The target was the DUF4176 domain-containing protein from Weissella minor.

Target sequence: MELASFNEMKGTIMELEYLPLGSVVKLKGGDAELMIIGRLPIMSNEEQSEALVYDYMACLDPVGVNVEEAYYFNQDDINEVVFEGYASKQEVEFQNKLAQWLVENDGKFQKGRVD

Starting minibinder sequence: MRKSLRIIVALPQDGLPFFSVRVGDESVEFIGPSDLTPENIERFKEFVRENFGEEAAETFIEKIKEVKNAPPEERYDLLLELMDLMRDEFRKQQ

A model of the two together, with the target as the first chain:
Amino acid sequence: MELASFNEMKGTIMELEYLPLGSVVKLKGGDAELMIIGRLPIMSNEEQSEALVYDYMACLDPVGVNVEEAYYFNQDDINEVVFEGYASKQEVEFQNKLAQWLVENDGKFQKGRVD
Amino acid sequence: MRKSLRIIVALPQDGLPFFSVRVGDESVEFIGPSDLTPENIERFKEFVRENFGEEAAETFIEKIKEVKNAPPEERYDLLLELMDLMRDEFRKQQ
């Protein structure tokens, strides 16, 4: 999927590294449609020496937010983007902060894995 | 036999962090700054006192007050600090 052609007519633009909130995806190995409700969730439990980070936190579309039934996955786990969410000006600014945060926190968290 | 711990912090969108902690079958959650009401903060206080004891709970309570009073851009890092404090205390009490 390529958004750059529409915006290249106006000069250099920022490409989004993460899908916006409200995007709906399907993961490899499954048919469930998952709506993205968060980026870079950090998870810790009593058994892990370090917290885990994932690229996304999602819920079943159309169930909505339910922490006990949330899904956690990474960019590489996505098989299909069914719907790309709204990317406001605030979202673009947020993703710039996201990129900065990732640089500043490189190596501090172990990447979680989807089984 | 032992109670389990799970803590989740999601990177805030425009300063609206998600925070969830579960000990065993009980949990407390904050979904954005609108959830930092006096009532929900009291639930957090009761939860941490019950599950970590009075002394440790005081530290966690001060941290959640810091989160409430902080500018949105600082809240995520403060919640990560709280996560570390709670995880470390939980392990120490094992």

All structures and binding outcomes described here were predicted by computation, not measured.

## Trial 1: Phe18Val

Let's talk about Phe18Val. It made little difference to predicted binding, so the starting design remained the incumbent, the best design so far. On the binder's second strand, Phe18 had rested against the target's Met57 and Val67, which the smaller valine only grazed. New contacts elsewhere, including binder Ile31 against target Val65 and Val67, may have compensated.

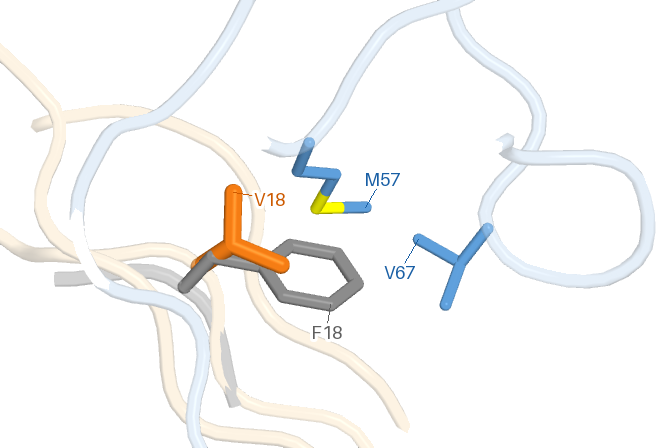
Phe18Val beside target Met57 and Val67, with the old side chain in gray, the new one in orange and the target's residues in blue. These views use one predicted model apiece and draw its polar contacts as dashes; some don't hold up in repeat predictions, and the text doesn't count them.

## Trial 2: Glu73Asp

Within the binder, the Glu73Asp change increased predicted affinity for the target. Glu73, on the third helix, had made no lasting contact, whereas aspartate formed a salt bridge with target Lys97. The shorter side chain probably held the same negative charge in a more useful place. Nearby, binder Asp14 settled against target Phe94, binder Tyr76 met target Leu40, and binder Asp77 hydrogen-bonded to target Trp101. This variant became the incumbent.

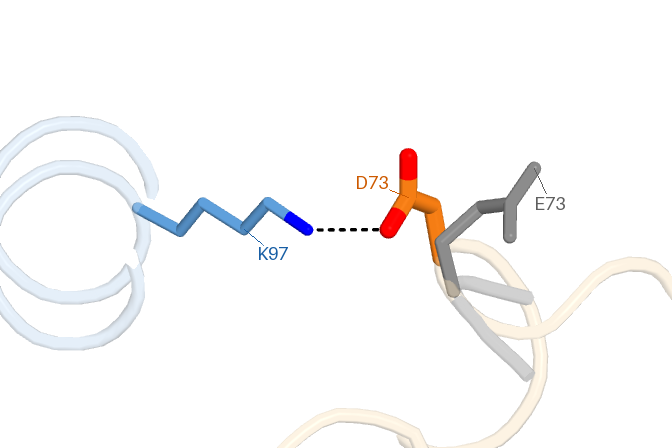
Glu73Asp with target Lys97.

## Trial 3: Leu80Ile

According to the structural model, Leu80Ile left binding essentially unaffected. Leucine at this third-helix position had lain against the target's Ile42 and Trp101. Isoleucine kept Ile42 and exchanged Trp101 for Phe109, apparently an even trade between hydrophobic neighbors. The incumbent kept its leucine.

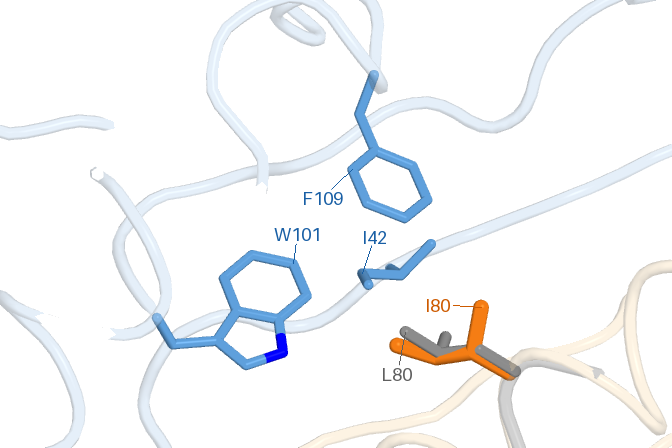
Leu80Ile with target Ile42, Trp101 and Phe109.

## Trial 4: Asp77Leu

All told, the Asp77Leu variant was predicted to bind much more weakly, and it was discarded. Asp77, on the binder's third helix, had hydrogen-bonded to target Trp101. Leucine lay against the ring but could not accept a bond from its NH. Binder Asp14 also lost its contact with target Phe94 and its salt bridge to Lys97. These losses probably outweighed new hydrogen bonds to the target's Ser44 and Glu46.

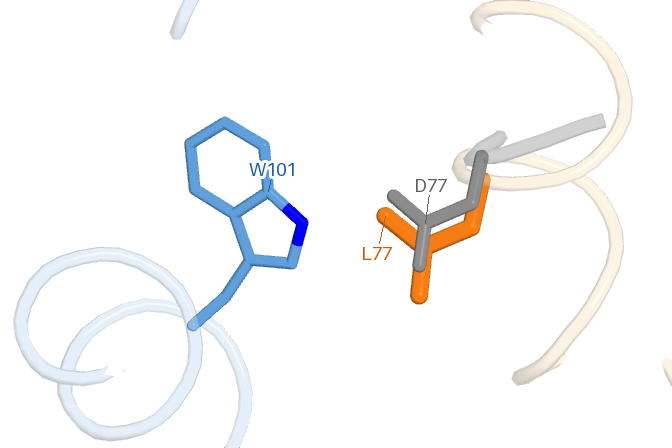
Asp77Leu with target Trp101.

## Trial 5: Arg87Tyr

Let's talk about Arg87Tyr. It badly hurt predicted binding and was not kept. Arg87, on the binder's third helix, had only brushed the target's Ser44, Asn45 and the stretch from Gln48 to Ala51. With tyrosine, the binder could not be placed reliably, so there were no new contacts to interpret. A rigid ring may have suited this polar, acidic loop less well than a flexible, positive side chain.

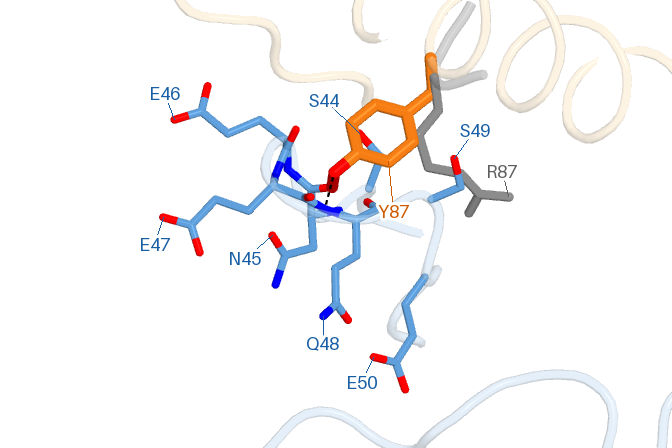
Arg87Tyr with the target's residues from Ser44 to Glu50.

## Trial 6: Ser4Val

The Ser4Val change in the binder decreased its computed affinity, leaving the incumbent in place. Ser4, in the loop before the first strand, had made only glancing contact with target Glu46. Valine sat more closely against it, but had nothing to offer its charge. Elsewhere, binder Asp14 lost its salt bridge to target Lys97, and binder Tyr76 left target Leu40 and Ile42. Those distant losses may have mattered more than the local gain.

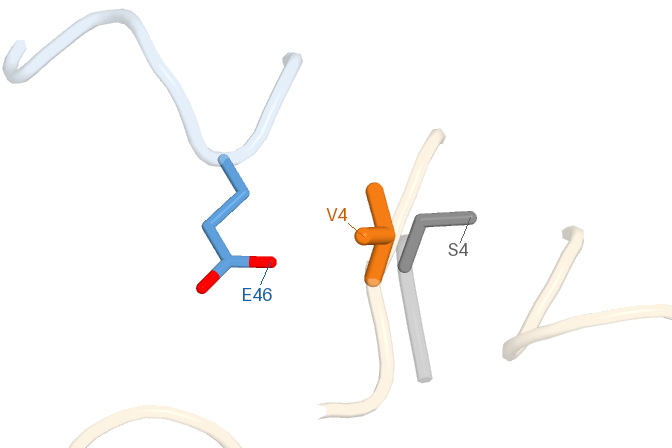
Ser4Val with target Glu46.

## Trial 7: Phe90Lys

In the structural model, Phe90Lys had no appreciable effect on binding. Phe90, late in the binder's third helix, had leaned on target Glu46. Lysine hardly reached that residue and formed no salt bridge despite its opposite charge. The ring's contact seemed dispensable, although gains elsewhere, such as a hydrogen bond from binder Arg87 to target Ser44, could have masked a cost. The incumbent was unchanged.

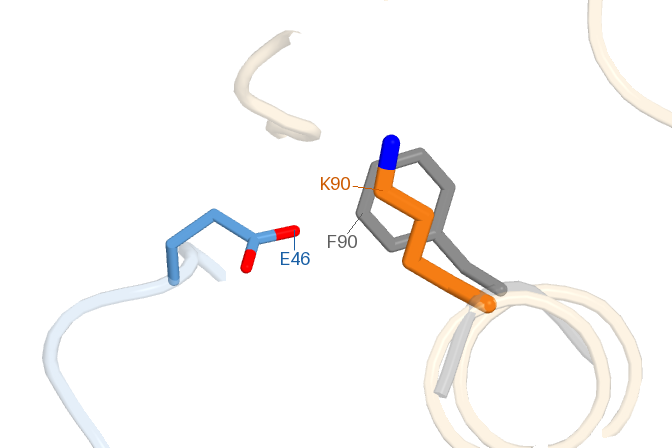
Phe90Lys with target Glu46.

## Trial 8: Pro12Ile

Overall, the Pro12Ile variant was predicted to bind far more strongly. Pro12, on the binder's first strand, had only skimmed the target's Leu21, Ile37 and Gly38. With isoleucine, the backbone at this position hydrogen-bonded to target Arg39. Proline lacks a backbone NH and restricts the chain's shape, whereas isoleucine is well suited to strands, so the edit probably let the binder extend its pairing with the target. It joined Glu73Asp in the new incumbent.

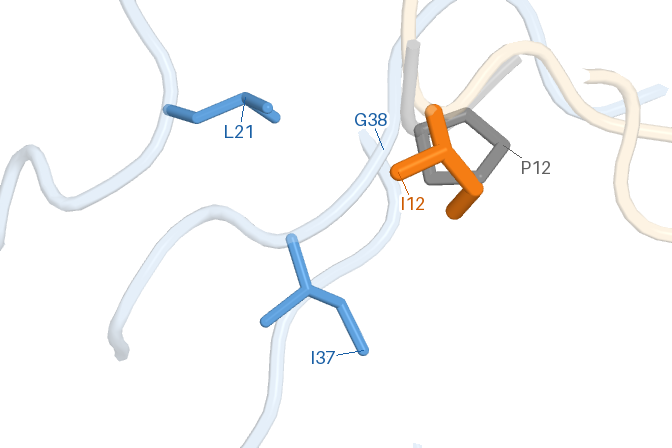
Pro12Ile with target Leu21, Ile37 and Gly38.

## Trial 9: Ile8Val

Let's talk about Ile8Val. It left predicted binding much as it was and was not adopted. On the binder's first strand, both isoleucine and valine nestled against target Met43 and Tyr72, suggesting that isoleucine's extra carbon was unnecessary. The salt bridge from binder Arg6 to target Glu68 disappeared without evident cost.

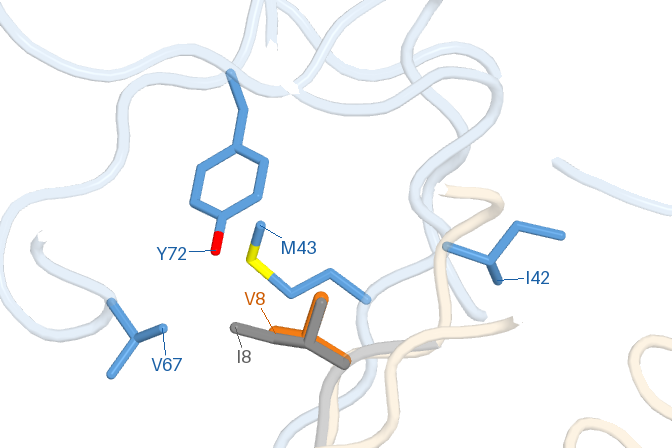
Ile8Val with target Ile42, Met43, Val67 and Tyr72.

## Trial 10: Arg22Gln

Within the binder, the Arg22Gln change scarcely altered predicted affinity, and the incumbent stood. Arg22, on the second strand, had formed a salt bridge with target Glu68, while neutral glutamine found no steady partner. Binder Arg6 lost its bridge to Glu68 too. Charge pairing with this loop residue therefore seemed to contribute little, perhaps because water competed well for those charges.

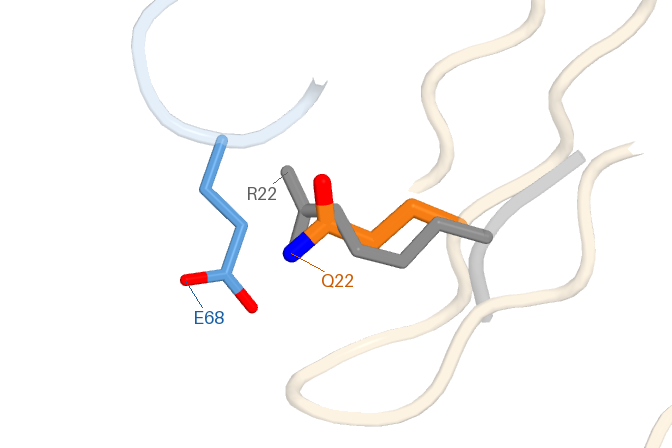
Arg22Gln with target Glu68.

## Trial 11: Asp14Asn

According to the structural model, Asp14Asn decreased binding. From the loop after the binder's first strand, Asp14 had lain against target Phe94 and Lys97 and formed a salt bridge with the lysine. Asparagine, similar in size but uncharged, touched target Gln90 instead, and the backbone bond from binder Ile12 to target Arg39 vanished. The charge may have helped anchor this end of the strand. The incumbent retained Asp14.

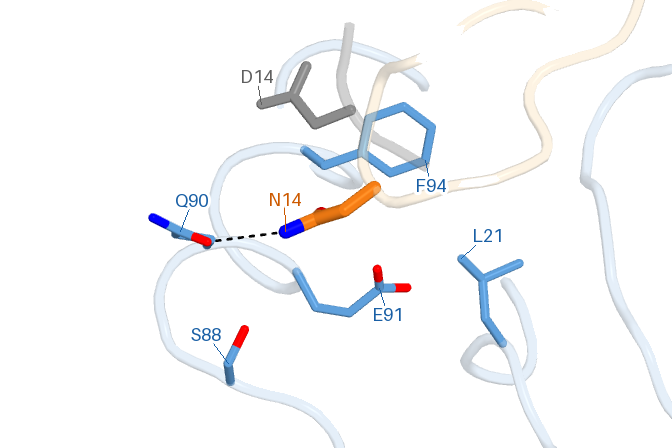
Asp14Asn, with the old binder laid onto the new pose, near target Leu21, Gln90, Glu91 and Phe94.

## Trial 12: Leu80Met

On balance, the Leu80Met variant was expected to bind more weakly, and it was set aside. Methionine kept leucine's contacts from the third helix to target Ile42 and Trp101 and added Phe109, so the contacts did not explain the decline. Since isoleucine had been tolerated here, the site may have preferred a compact, branched side chain to a longer, more flexible one.

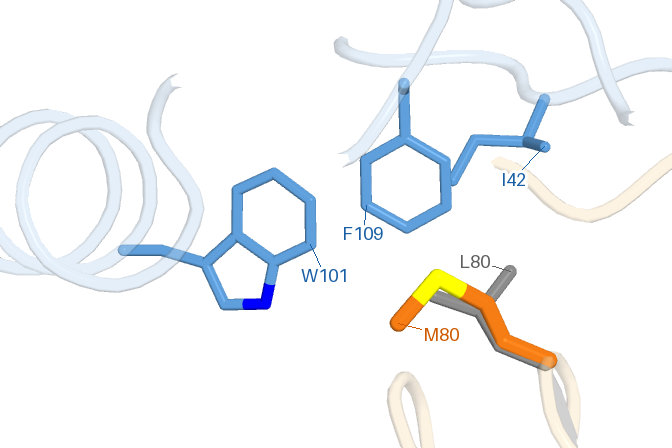
Leu80Met with target Ile42, Trp101 and Phe109.

## Trial 13: Asp14Leu

Let's talk about Asp14Leu. It sharply reduced predicted binding and was dropped. Leucine in this binder loop still met target Phe94 but gave up aspartate's contact and salt bridge with Lys97. Hydrogen bonds from binder Ile12 to target Arg39 and from binder Arg91 to target Glu46 also disappeared. Hydrophobic contact with the aromatic ring was apparently a poor substitute for the charge pair.

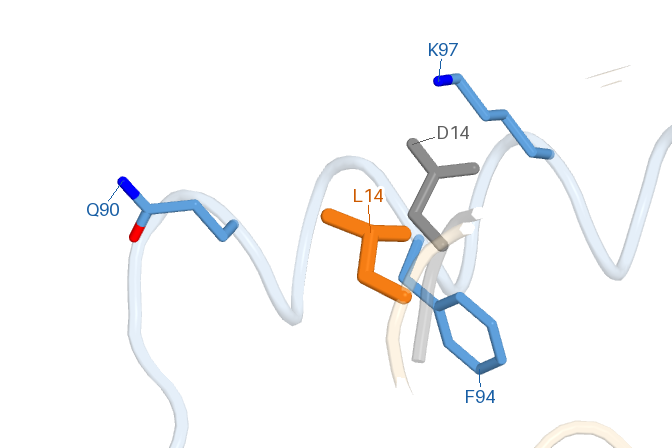
Asp14Leu with target Gln90, Phe94 and Lys97.

## Trial 14: Arg6His

The binder's Arg6His change did not noticeably alter its modelled affinity, so the incumbent stayed. Histidine, on the first strand, gave up arginine's salt bridge with target Glu68 and only lightly touched target Ser44 and Asn45. As with Ile8Val and Arg22Gln, losing a bridge to Glu68 seemed to cost little.

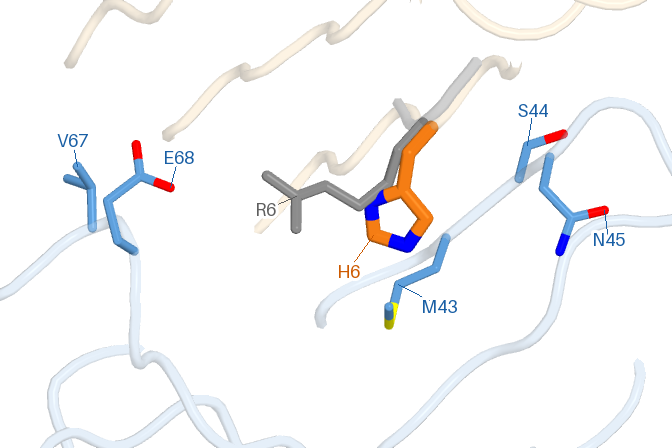
Arg6His with target Met43, Ser44, Asn45, Val67 and Glu68.

## Trial 15: Phe18Asn

In the structural model, Phe18Asn greatly decreased binding, and it was not carried forward. Polar asparagine on the binder's second strand kept no stable contact where phenylalanine had covered target Met57 and Val67. Binder Asp14 also slipped off target Phe94. Valine had been tolerated here in the starting design, so hydrophobic character probably mattered more than the ring itself.

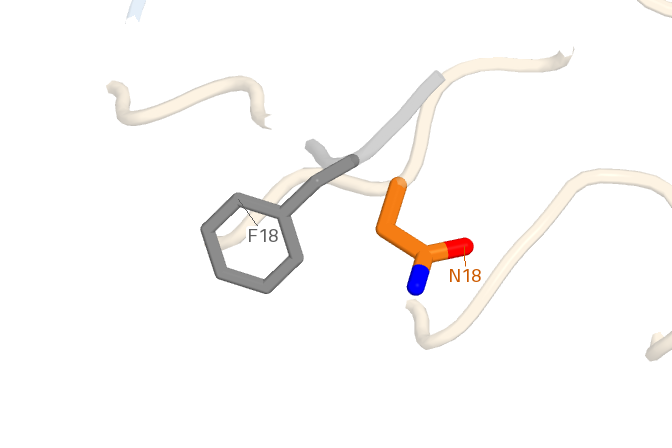
Phe18Asn, with the old binder laid onto the new pose and no target residue close enough to be drawn.

## Trial 16: Asp14Pro

All told, the Asp14Pro variant was predicted to bind far more weakly, and the incumbent held. Proline in this binder loop kept contact with target Phe94 but lost the salt bridge to Lys97, and binder Ile12 again lost its backbone bond to target Arg39. Asparagine, leucine and proline all shared these two losses, pointing to the missing charge as a likely common cause.

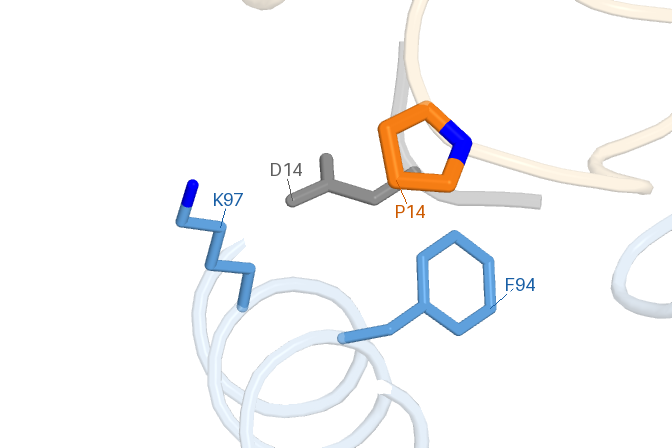
Asp14Pro with target Phe94 and Lys97.

## Trial 17: Leu11Gln

Let's talk about Leu11Gln. It helped predicted binding and produced a new incumbent. On the binder's first strand, glutamine preserved leucine's backbone pairing with target Arg39 and its contact with Phe94, while also reaching Leu98. Its longer side chain may have fitted better against that target helix. However, binder Tyr76 left target Leu40 and binder Leu80 left target Trp101, so the contacts only partly explained the gain.

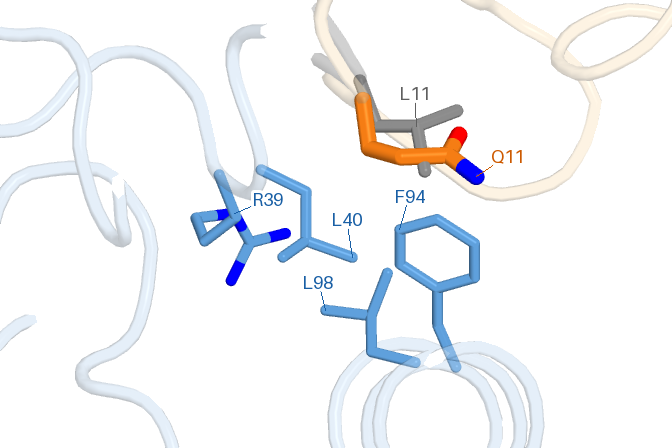
Leu11Gln with target Arg39, Leu40, Phe94 and Leu98.

## Trial 18: Met83Val

Within the binder, the Met83Val change lowered predicted affinity and was not kept. Met83 had stretched from the third helix to target Ile42 and Ser44, whereas valine lost Ile42 and only brushed Ser44. Binder Arg87 gained hydrogen bonds to the backbone of target Gln48 and Ser49, but these apparently could not make up for the shorter side chain's poorer reach.

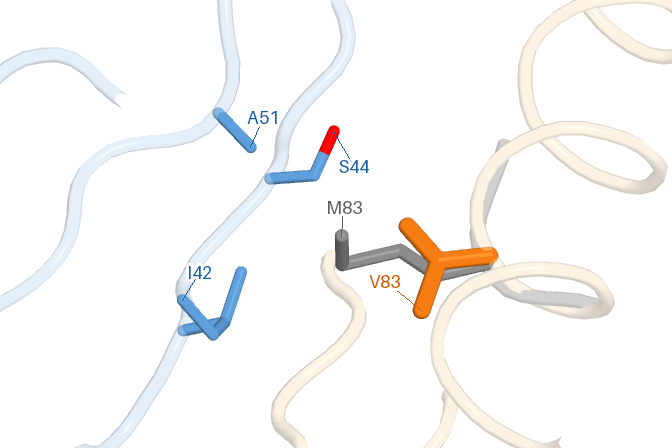
Met83Val with target Ile42, Ser44 and Ala51.

## What the predictions favored

The best design combined Glu73Asp, Pro12Ile and Leu11Gln. It was predicted to bind far better than the starting design, with a confidently modelled interface.

Final sequence: MRKSLRIIVAQIQDGLPFFSVRVGDESVEFIGPSDLTPENIERFKEFVRENFGEEAAETFIEKIKEVKNAPPDERYDLLLELMDLMRDEFRKQQ

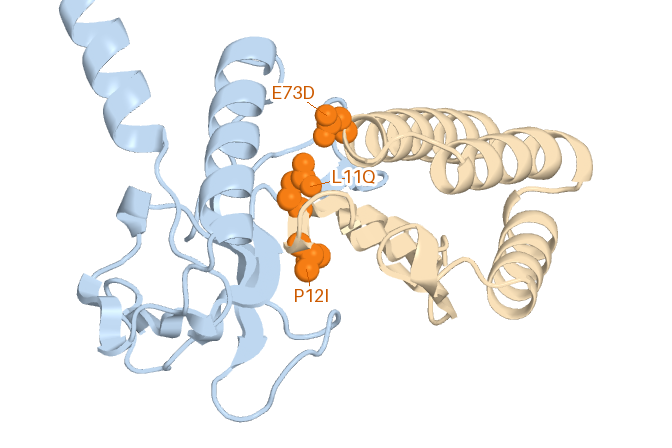
The whole final complex, with the target in pale blue, the binder in pale orange and the side chains that differ from the start as orange spheres.

The predictions favored a first strand that paired along the target's backbone, with binder Ile7, Val9 and Gln11 bonding to target Ser44, Ile42 and Arg39. Isoleucine at binder position 12 added to that bonding where proline had not, and glutamine suited position 11 beside target Phe94 and Leu98.

Around the target's helix, they favored aspartates at binder positions 14 and 73 to meet Lys97, and at 77 to hydrogen-bond with Trp101. Elsewhere they favored hydrophobic side chains on the binder: isoleucine or valine at 8 for target Met43 and Tyr72, phenylalanine or valine at 18 for target Met57 and Val67, and leucine or isoleucine at 80 and methionine at 83 for target Ile42. Salt bridges to target Glu68 and the ring of binder Phe90 appeared optional.

The binder changes to avoid, by these predictions, were removing the charge at 14 or 77, putting polar asparagine at 18, shortening 83, and placing valine at 4, methionine at 80 or tyrosine at 87.